Side-chain swaps in a nanobody against Tail protein X

The target is Tail protein X from Chryseobacterium sp. 7, or possibly one domain of it. The starting nanobody sits along a strand near the target's N terminus, pairing backbone to backbone through CDR2 and the adjoining framework, while CDR3 lies against a neighbouring patch formed by strands and the end of a helix. All structures and binding effects described here are computed, and none has been measured at the bench.

Target sequence: MADTIQYITQDGERWDSISWKMYGTVREIPRLISANPQVPISERLKAGTVLVVPVLESYNLKTDKDQLPPWKQ

Starting nanobody: QVQLQESGGGLVQAGGSLRLSCAASERLSSLSAMGWFRQGPGKEREFAAAISLTEPLLYYADSVKGRFTISRDNDKNTVYLQMNSLKPDDTAVYYCAATRRSDPFRYSRLEAYDYWGQGTQVTVSS

The two are predicted to dock like this:
């Protein structure tokens, strides 16, 4: 069974900011968008929008190295 | 040391609702996440729901998604689990857990949590 991770947006949040916050990279924006087909495509998201955040298979092995200093792990 | 106290358990008929509370001995802002795990008769302790206290993230097991809602009240240092549409399979001891570690992809894991409550019994009768 897969557990669900939900991100509750603040008003005006952007896909790139959420990707950066969750994955340490903006390269996962397409994954976020694909996981949330019910969310209208827009530059900024309305407050209270519920996003599914996929757990990346490689996340536990690797993130952008410059973003997770050793003391955060 | 964070102390956690669960309340709100009890006996309820199938289809009913209960709200569990978990009061922490310190402010929620000093913690990274709180969650609920449950252990049914003859089963291992399994994840039910969690909330990040530093990011706007909520976590649900597939078996409870859509029926359970986790929430927080910062003024009362309390996290709640609203359980609706209860089924006999939801019968378990429900444990509150907390952690100071920042690890948002692992808050559905039992090993992410360092502090545990004593548990509250939920019994759902048919």
């Amino acid at each position: 069974m897969a557990d669900t991770i939900q991100y509750i947006t603040q008003d005006g949040e952007r896909w790139d900011s959420i990707s950066w916050k969750m994955y340490g990279t903006v390269r996962e924006i397409p994954r976020l968008i694909s996981a949330n087909p019910q969310v209208p495509i827009s530059e900024r998201l309305k407050a209270g929008t519920v996003l599914v955040v996929p757990v990346l298979e490689s996340y536990n092995l690797k993130t952008d190295k410059d973003q997770l200093p050793p003391w955060k792990q | 040391q964070v102390q956690l106290q669960e309340s709100g358990g009890g006996l309820v008929q199938a289809g009913g609702s209960l709200r569990l509370s978990c009061a922490a001995s310190e402010r929620l802002s000093s913690l990274s996440a709180m969650g609920w795990f449950r252990q049914g008769p003859g089963k291992e302790r399994e994840f039910a729901a969690a909330i990040s206290l530093t990011e706007p993230l909520l976590y649900y097991a597939d078996s409870v998604k859509g029926r359970f809602t986790i929430s927080r009240d910062n003024d009362k240092n309390t996290v709640y689990l609203q359980m609706n549409s209860l089924k006999p399979d939801d019968t378990a001891v429900y444990y509150c857990a907390a952690t100071r570690r920042s690890d948002p992809f692992r808050y559905s894991r039992l090993e992410a949590y360092d502090y545990w409550g004593q548990g509250t019994q939920v019994t759902v009768s048919s």

Residues are numbered sequentially along each chain, with no antibody numbering scheme. Each variant is built on the running best, initially the starting design, and compared with it.

The first variant pairs Phe105→Val with Ser108→His in the binder's CDR3, and is predicted to diminish binding sharply. Phe105 originally nestles among the target's Ile5, Met22, Tyr23, Val53, Val55 and Tyr59, while Ser108 hydrogen-bonds to target Asp3. The variant cannot be placed reliably on the target. Valine is probably too small for that hydrophobic patch, though its effect cannot be separated from the histidine's.

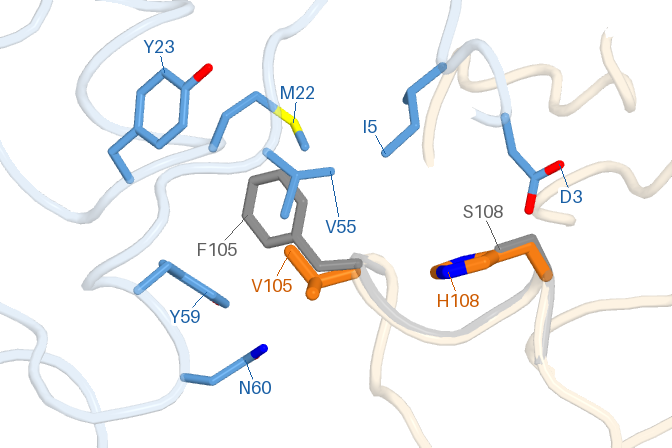
Phe105→Val and Ser108→His laid onto the earlier pose near target Asp3, Ile5, Met22 and Tyr23, with old side chains gray, new ones orange and target residues blue. Throughout, dashed lines are the polar contacts of just the one model drawn; a bond that most other predictions lack is treated as absent in the text.

In CDR2, Leu57→Met is predicted to diminish binding. Leucine rests against the target's Tyr7 and Met22, and so does methionine, so the contacts alone do not explain the loss. The longer, more flexible chain may simply fit less snugly.

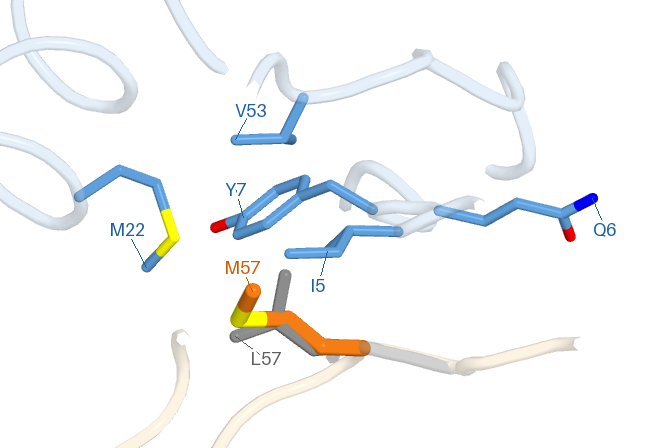
Leu57→Met beside target Ile5, Tyr7, Met22 and Val53.

Combining Phe105→Ile with Ser108→Lys is predicted to diminish binding greatly. The ring that covers the patch around target Met22 is gone, as is the hydroxyl that bonds to target Asp3, and no dependable complex emerges. Lysine might seem a natural partner for aspartate, but any such attraction fails to rescue this pair, and either swap could contribute to the loss.

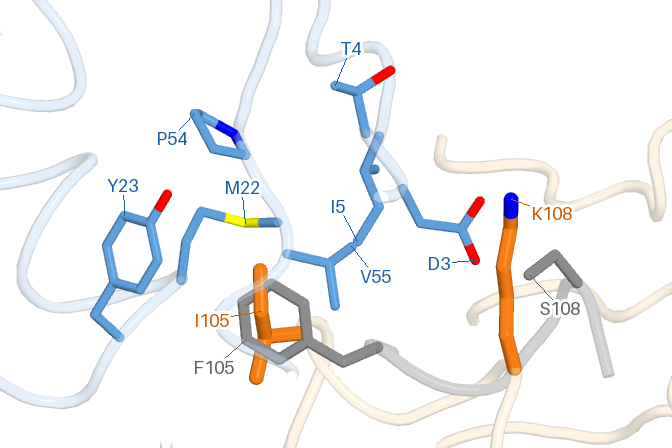
Phe105→Ile and Ser108→Lys with target Asp3, Ile5, Met22, Tyr23 and Val55.

With Tyr59→Gln in the binder's CDR2, the prediction is diminished binding. The tyrosine lies against target Ile5, and glutamine keeps that neighbour while also touching target Asp3. An extra contact need not be a gain, since a polar amide probably covers an isoleucine less well than an aromatic ring does.

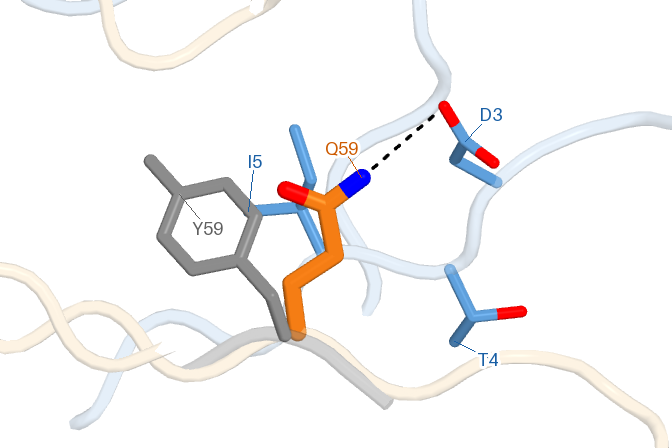
The binder's Tyr59→Gln next to target Asp3, Thr4 and Ile5.

Phe105→Asn, made alone, is predicted to diminish binding severely. With a small polar amide replacing the ring that spans target Ile5, Met22, Tyr23 and their neighbours, the nanobody has no well-defined position. Changing this one residue is thus enough for a large loss, presumably because asparagine neither fills the patch nor suits its greasy surface.

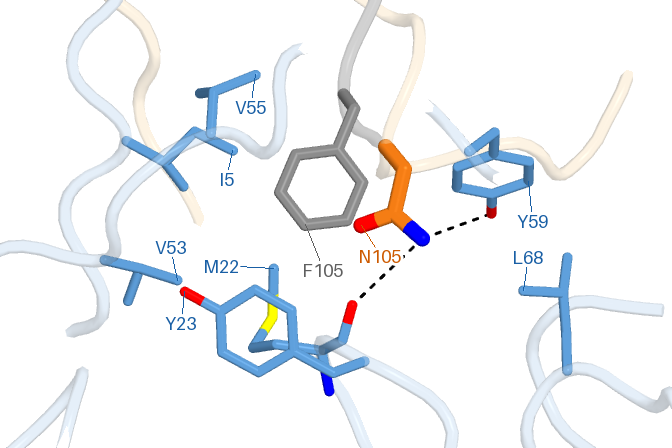
Phe105→Asn among target Ile5, Met22, Tyr23, Val53 and Val55.

Ser32→Asp in CDR1 leaves predicted binding about the same. Neither residue keeps a steady hold on the target, so the new charge has no evident partner. Elsewhere, the binder's framework Lys65 gains a hydrogen bond to target Thr4, without apparent benefit. The swap is not kept.

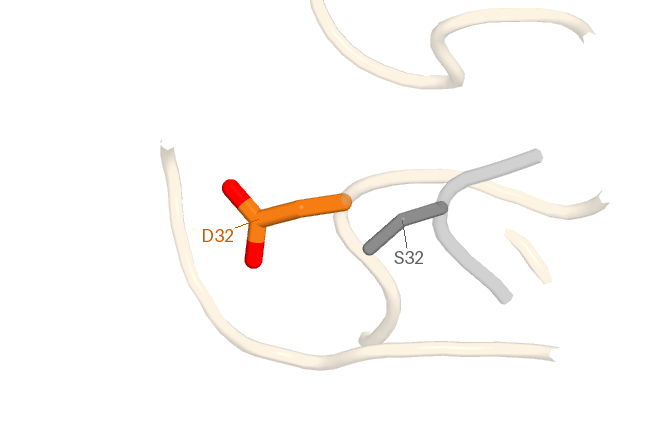
Ser32→Asp, with no target residue close enough to be drawn.

For Leu57→Phe in CDR2, binding is predicted to diminish steeply. Leucine fits against target Tyr7 and Met22, whereas the phenylalanine variant gives no trustworthy arrangement to inspect. The binder residues on either side make backbone hydrogen bonds to the target's strand, so a bulky ring here could plausibly push that pairing apart.

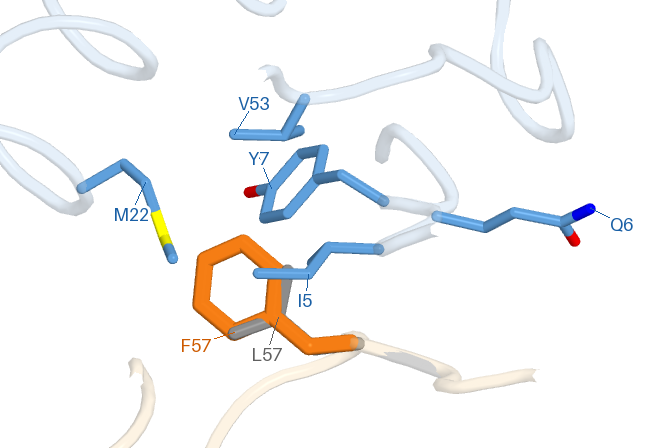
Leu57→Phe near target Ile5, Gln6, Tyr7 and Met22.

The CDR3 swap Phe105→Leu is predicted to diminish binding. Leucine still reaches the target's Met22, Tyr23 and Tyr59 but lets go of its Ile5, Val53 and Val55. The loss is milder than with asparagine, which suggests that hydrophobic character does part of the job and the breadth of the ring does the rest. The starting design remains the running best.

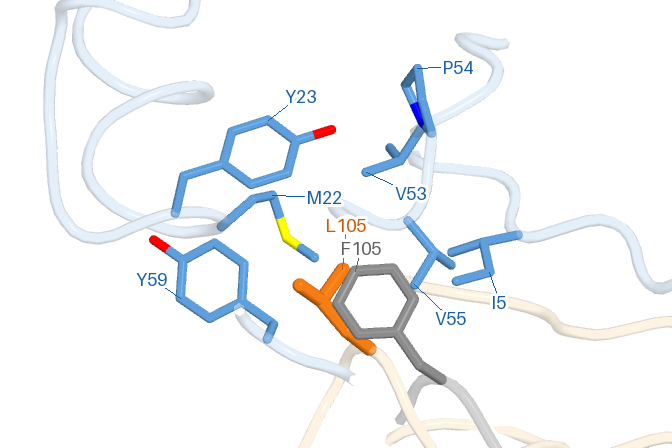
Phe105→Leu with target Ile5, Met22, Tyr23, Val53, Val55 and Tyr59.

One position earlier in CDR3, Pro104→Leu is predicted to boost binding. Proline only grazes target Ile5 and Met22, while leucine settles against Met22. The longer side chain probably extends the hydrophobic contact beside the binder's Phe105, and removing proline may also give the loop more freedom. This variant becomes the running best.

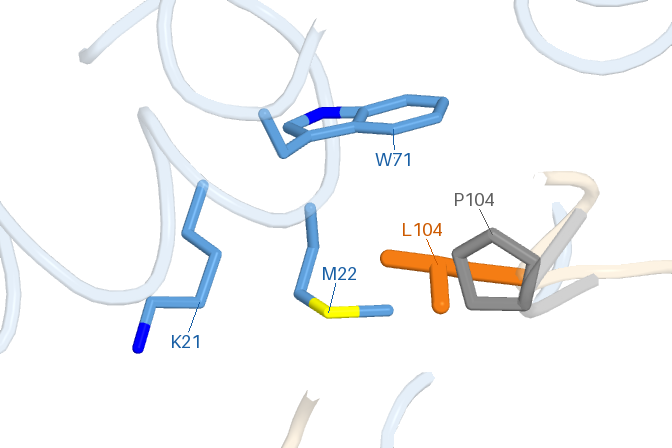
Pro104→Leu beside target Lys21, Met22 and Trp71.

Asp103→Phe, next along the same loop, is predicted to boost binding. The aspartate has no lasting partner, but phenylalanine lies against Asp64, Asp66, Gln67 and Leu68 in the target's C-terminal stretch. Its neighbours join in: binder Arg101 touches target Asp66, and binder Ser102 forms backbone hydrogen bonds with target Lys65 and Asp66. A likely reading is that the swap removes a negative charge facing an acidic segment and supplies a broad surface for that segment to rest on. Phe103 joins Leu104 in the running best.

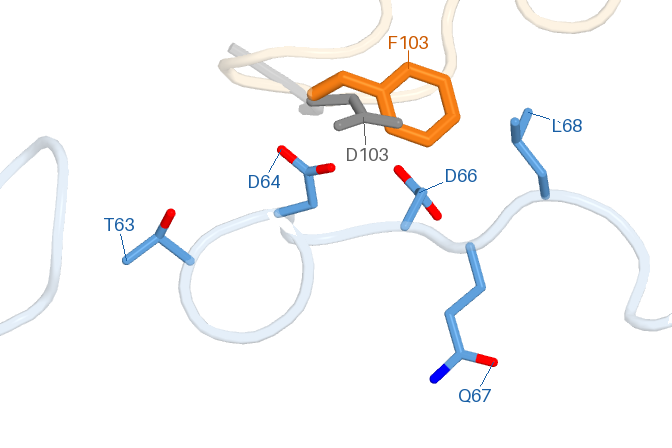
Asp103→Phe with target Thr63, Asp64, Asp66, Gln67 and Leu68.

Back in CDR2, Pro56→Lys is predicted to diminish binding drastically. Proline sits against target Tyr7 and Ile8, and its backbone hydrogen-bonds to that of Ile8. With lysine, the placement of the whole nanobody becomes uncertain. Proline's rigid ring may hold the loop in shape for strand pairing, which a flexible side chain would do less well.

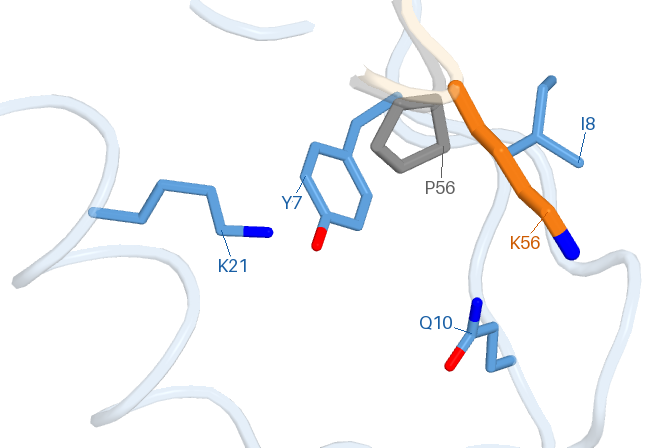
Pro56→Lys laid onto the earlier pose near target Tyr7, Ile8, Gln10 and Lys21.

Predicted binding is essentially unchanged by Leu110→Glu in CDR3. Neither side chain makes a persistent contact with the target, which probably explains why so large a change in chemistry passes unnoticed. The running best keeps its leucine.

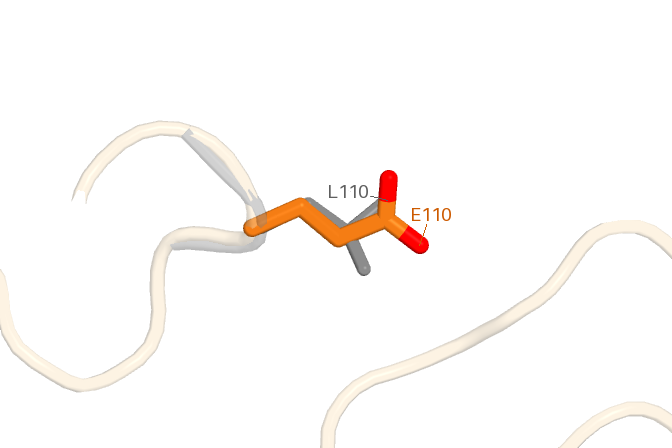
Leu110→Glu, with no target residue near enough to show.

A variant with Leu57→Val in CDR2 and Arg106→Trp in CDR3 is predicted to diminish binding strongly. Valine retains leucine's neighbours, target Tyr7 and Met22. Arg106 forms a salt bridge with target Asp64 and leans on target Leu68, whereas tryptophan gives up the bridge and spreads over the target's Leu68, Pro69, Pro70 and Trp71. Other contacts shift too. The binder's Phe103 and Arg109 pick up target Pro70 and Trp71 respectively, but its Arg101 loses target Asp66 and its Ser102 loses target Lys65, backbone bond included. The new hydrophobic contacts may be poor compensation for the polar ones, although the shorter valine could also be responsible.

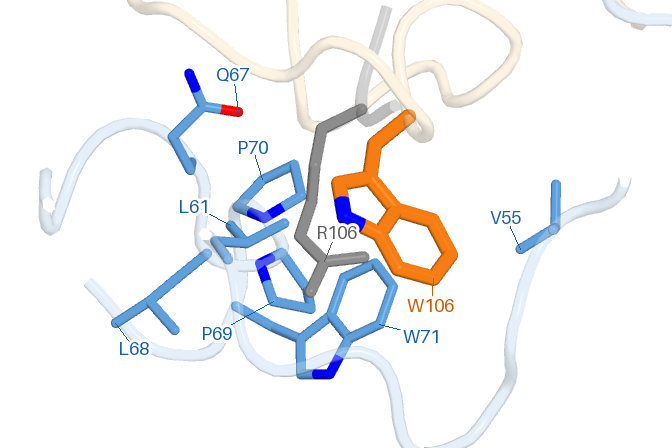
Arg106→Trp with target Gln67, Leu68, Pro69, Pro70 and Trp71.

Thr99→Ser, near the base of CDR3, makes no appreciable difference to predicted binding. The swap removes a methyl group from a residue that has no steady contact with the target before or after. The running best stays as it is.

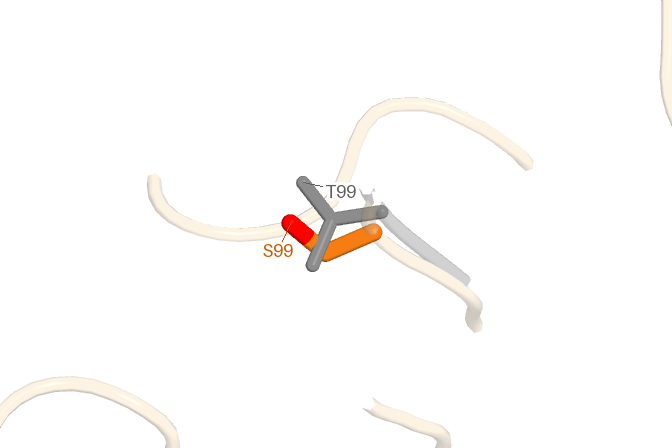
Thr99→Ser, with no target residue within drawing range.

Together, Thr99→Ser and Ser108→Asn are predicted to boost binding. Binder position 99 still has no regular partner. Ser108, which bonds to target Asp3 in the starting design, no longer does so steadily in the running best, and asparagine restores a hydrogen bond there, plausibly through its longer reach. Since Thr99→Ser alone is neutral, Asn108 is the likelier source of the gain, though it is not tried by itself. Both swaps are carried forward.

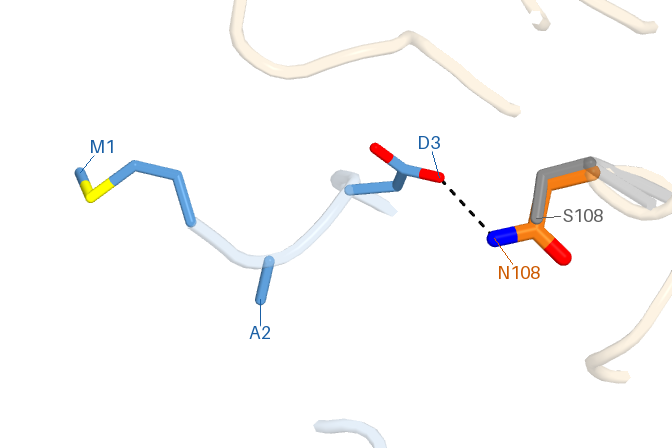
Ser108→Asn beside target Met1, Ala2 and Asp3.

When Leu57→Tyr in CDR2 accompanies Glu111→Arg in CDR3, binding is predicted to diminish sharply. Beforehand, Leu57 touches target Tyr7 and Met22, and Glu111 forms a salt bridge with target Lys72. Afterwards there is no convincing model of the complex. Tyrosine may crowd the strand, as suggested for phenylalanine, and arginine would set a positive charge against the lysine, but the two effects cannot be told apart.

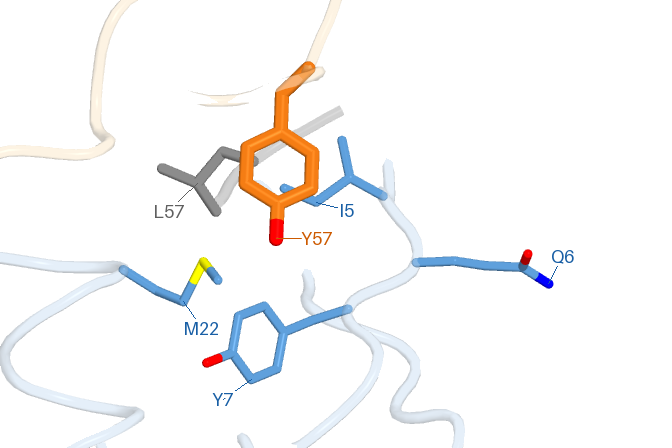
Leu57→Tyr near target Ile5, Gln6, Tyr7 and Met22.

Pro56→Arg in CDR2 is predicted to diminish binding. Arginine preserves proline's contacts with target Tyr7 and Ile8, and adds hydrogen bonds to the target's Tyr7, Gln10 and Ile8 backbone, plus a salt bridge with its Glu13. However, it also brings a positive charge close to target Lys21, which loses its packing against binder Glu55. In CDR3, Phe105 and Arg106 gain contacts with target Asp64, while Arg101 parts from target Asp66 and Ser102 loses its backbone bond to target Lys65. Charge repulsion and lost rigidity could account for both arginine and lysine here, with arginine's added bonds perhaps softening the cost. The swap is dropped.

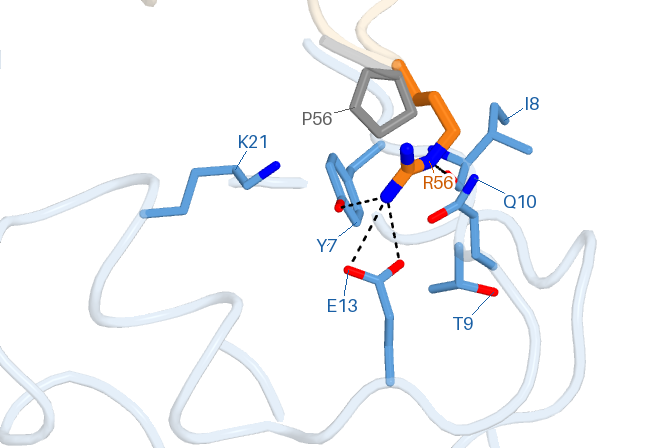
Pro56→Arg with target Tyr7, Ile8, Gln10, Glu13 and Lys21.

The best design overall carries Thr99→Ser, Asp103→Phe, Pro104→Leu and Ser108→Asn. As a set, these swaps are predicted to boost binding greatly over the starting nanobody, and the interface is modelled with confidence.

Final nanobody: QVQLQESGGGLVQAGGSLRLSCAASERLSSLSAMGWFRQGPGKEREFAAAISLTEPLLYYADSVKGRFTISRDNDKNTVYLQMNSLKPDDTAVYYCAASRRSFLFRYNRLEAYDYWGQGTQVTVSS

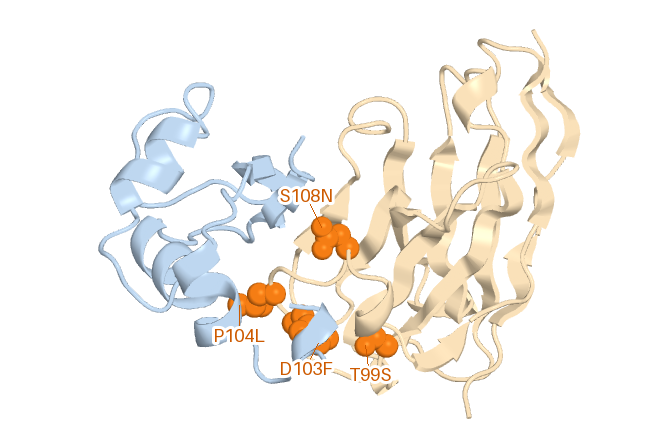
The whole final complex, with the target pale blue, the binder pale orange and the side chains that differ from the start shown as orange spheres.

The predictions favor a binder that pairs with the target's N-terminal strand, using the backbones of its Pro56, Leu58 and Tyr60 to meet target Ile8, Gln6 and Thr4. Along this edge of the binder they prefer proline at 56, leucine at 57 and tyrosine at 59 over the alternatives tried, with Glu55 bridging to target Lys21. The hydrophobic patch around target Met22 is best served by the broad ring of the binder's Phe105, with leucine beside it at 104, while asparagine at 108 appears to suit target Asp3.

They also favor a CDR3 that engages the target's C-terminal stretch, with phenylalanine at 103 and backbone bonds from Ser102. The best design keeps complementary charges there, binder Arg106 for target Asp64 and binder Glu111 for target Lys72, although the evidence for each comes only from paired swaps. The changes to avoid in the binder are a smaller or polar residue at 105, a positive charge at 56, an aromatic ring or methionine at 57, and glutamine at 59. The single swaps at 32, 99 and 110, which lack steady target contacts, make little difference to predicted binding.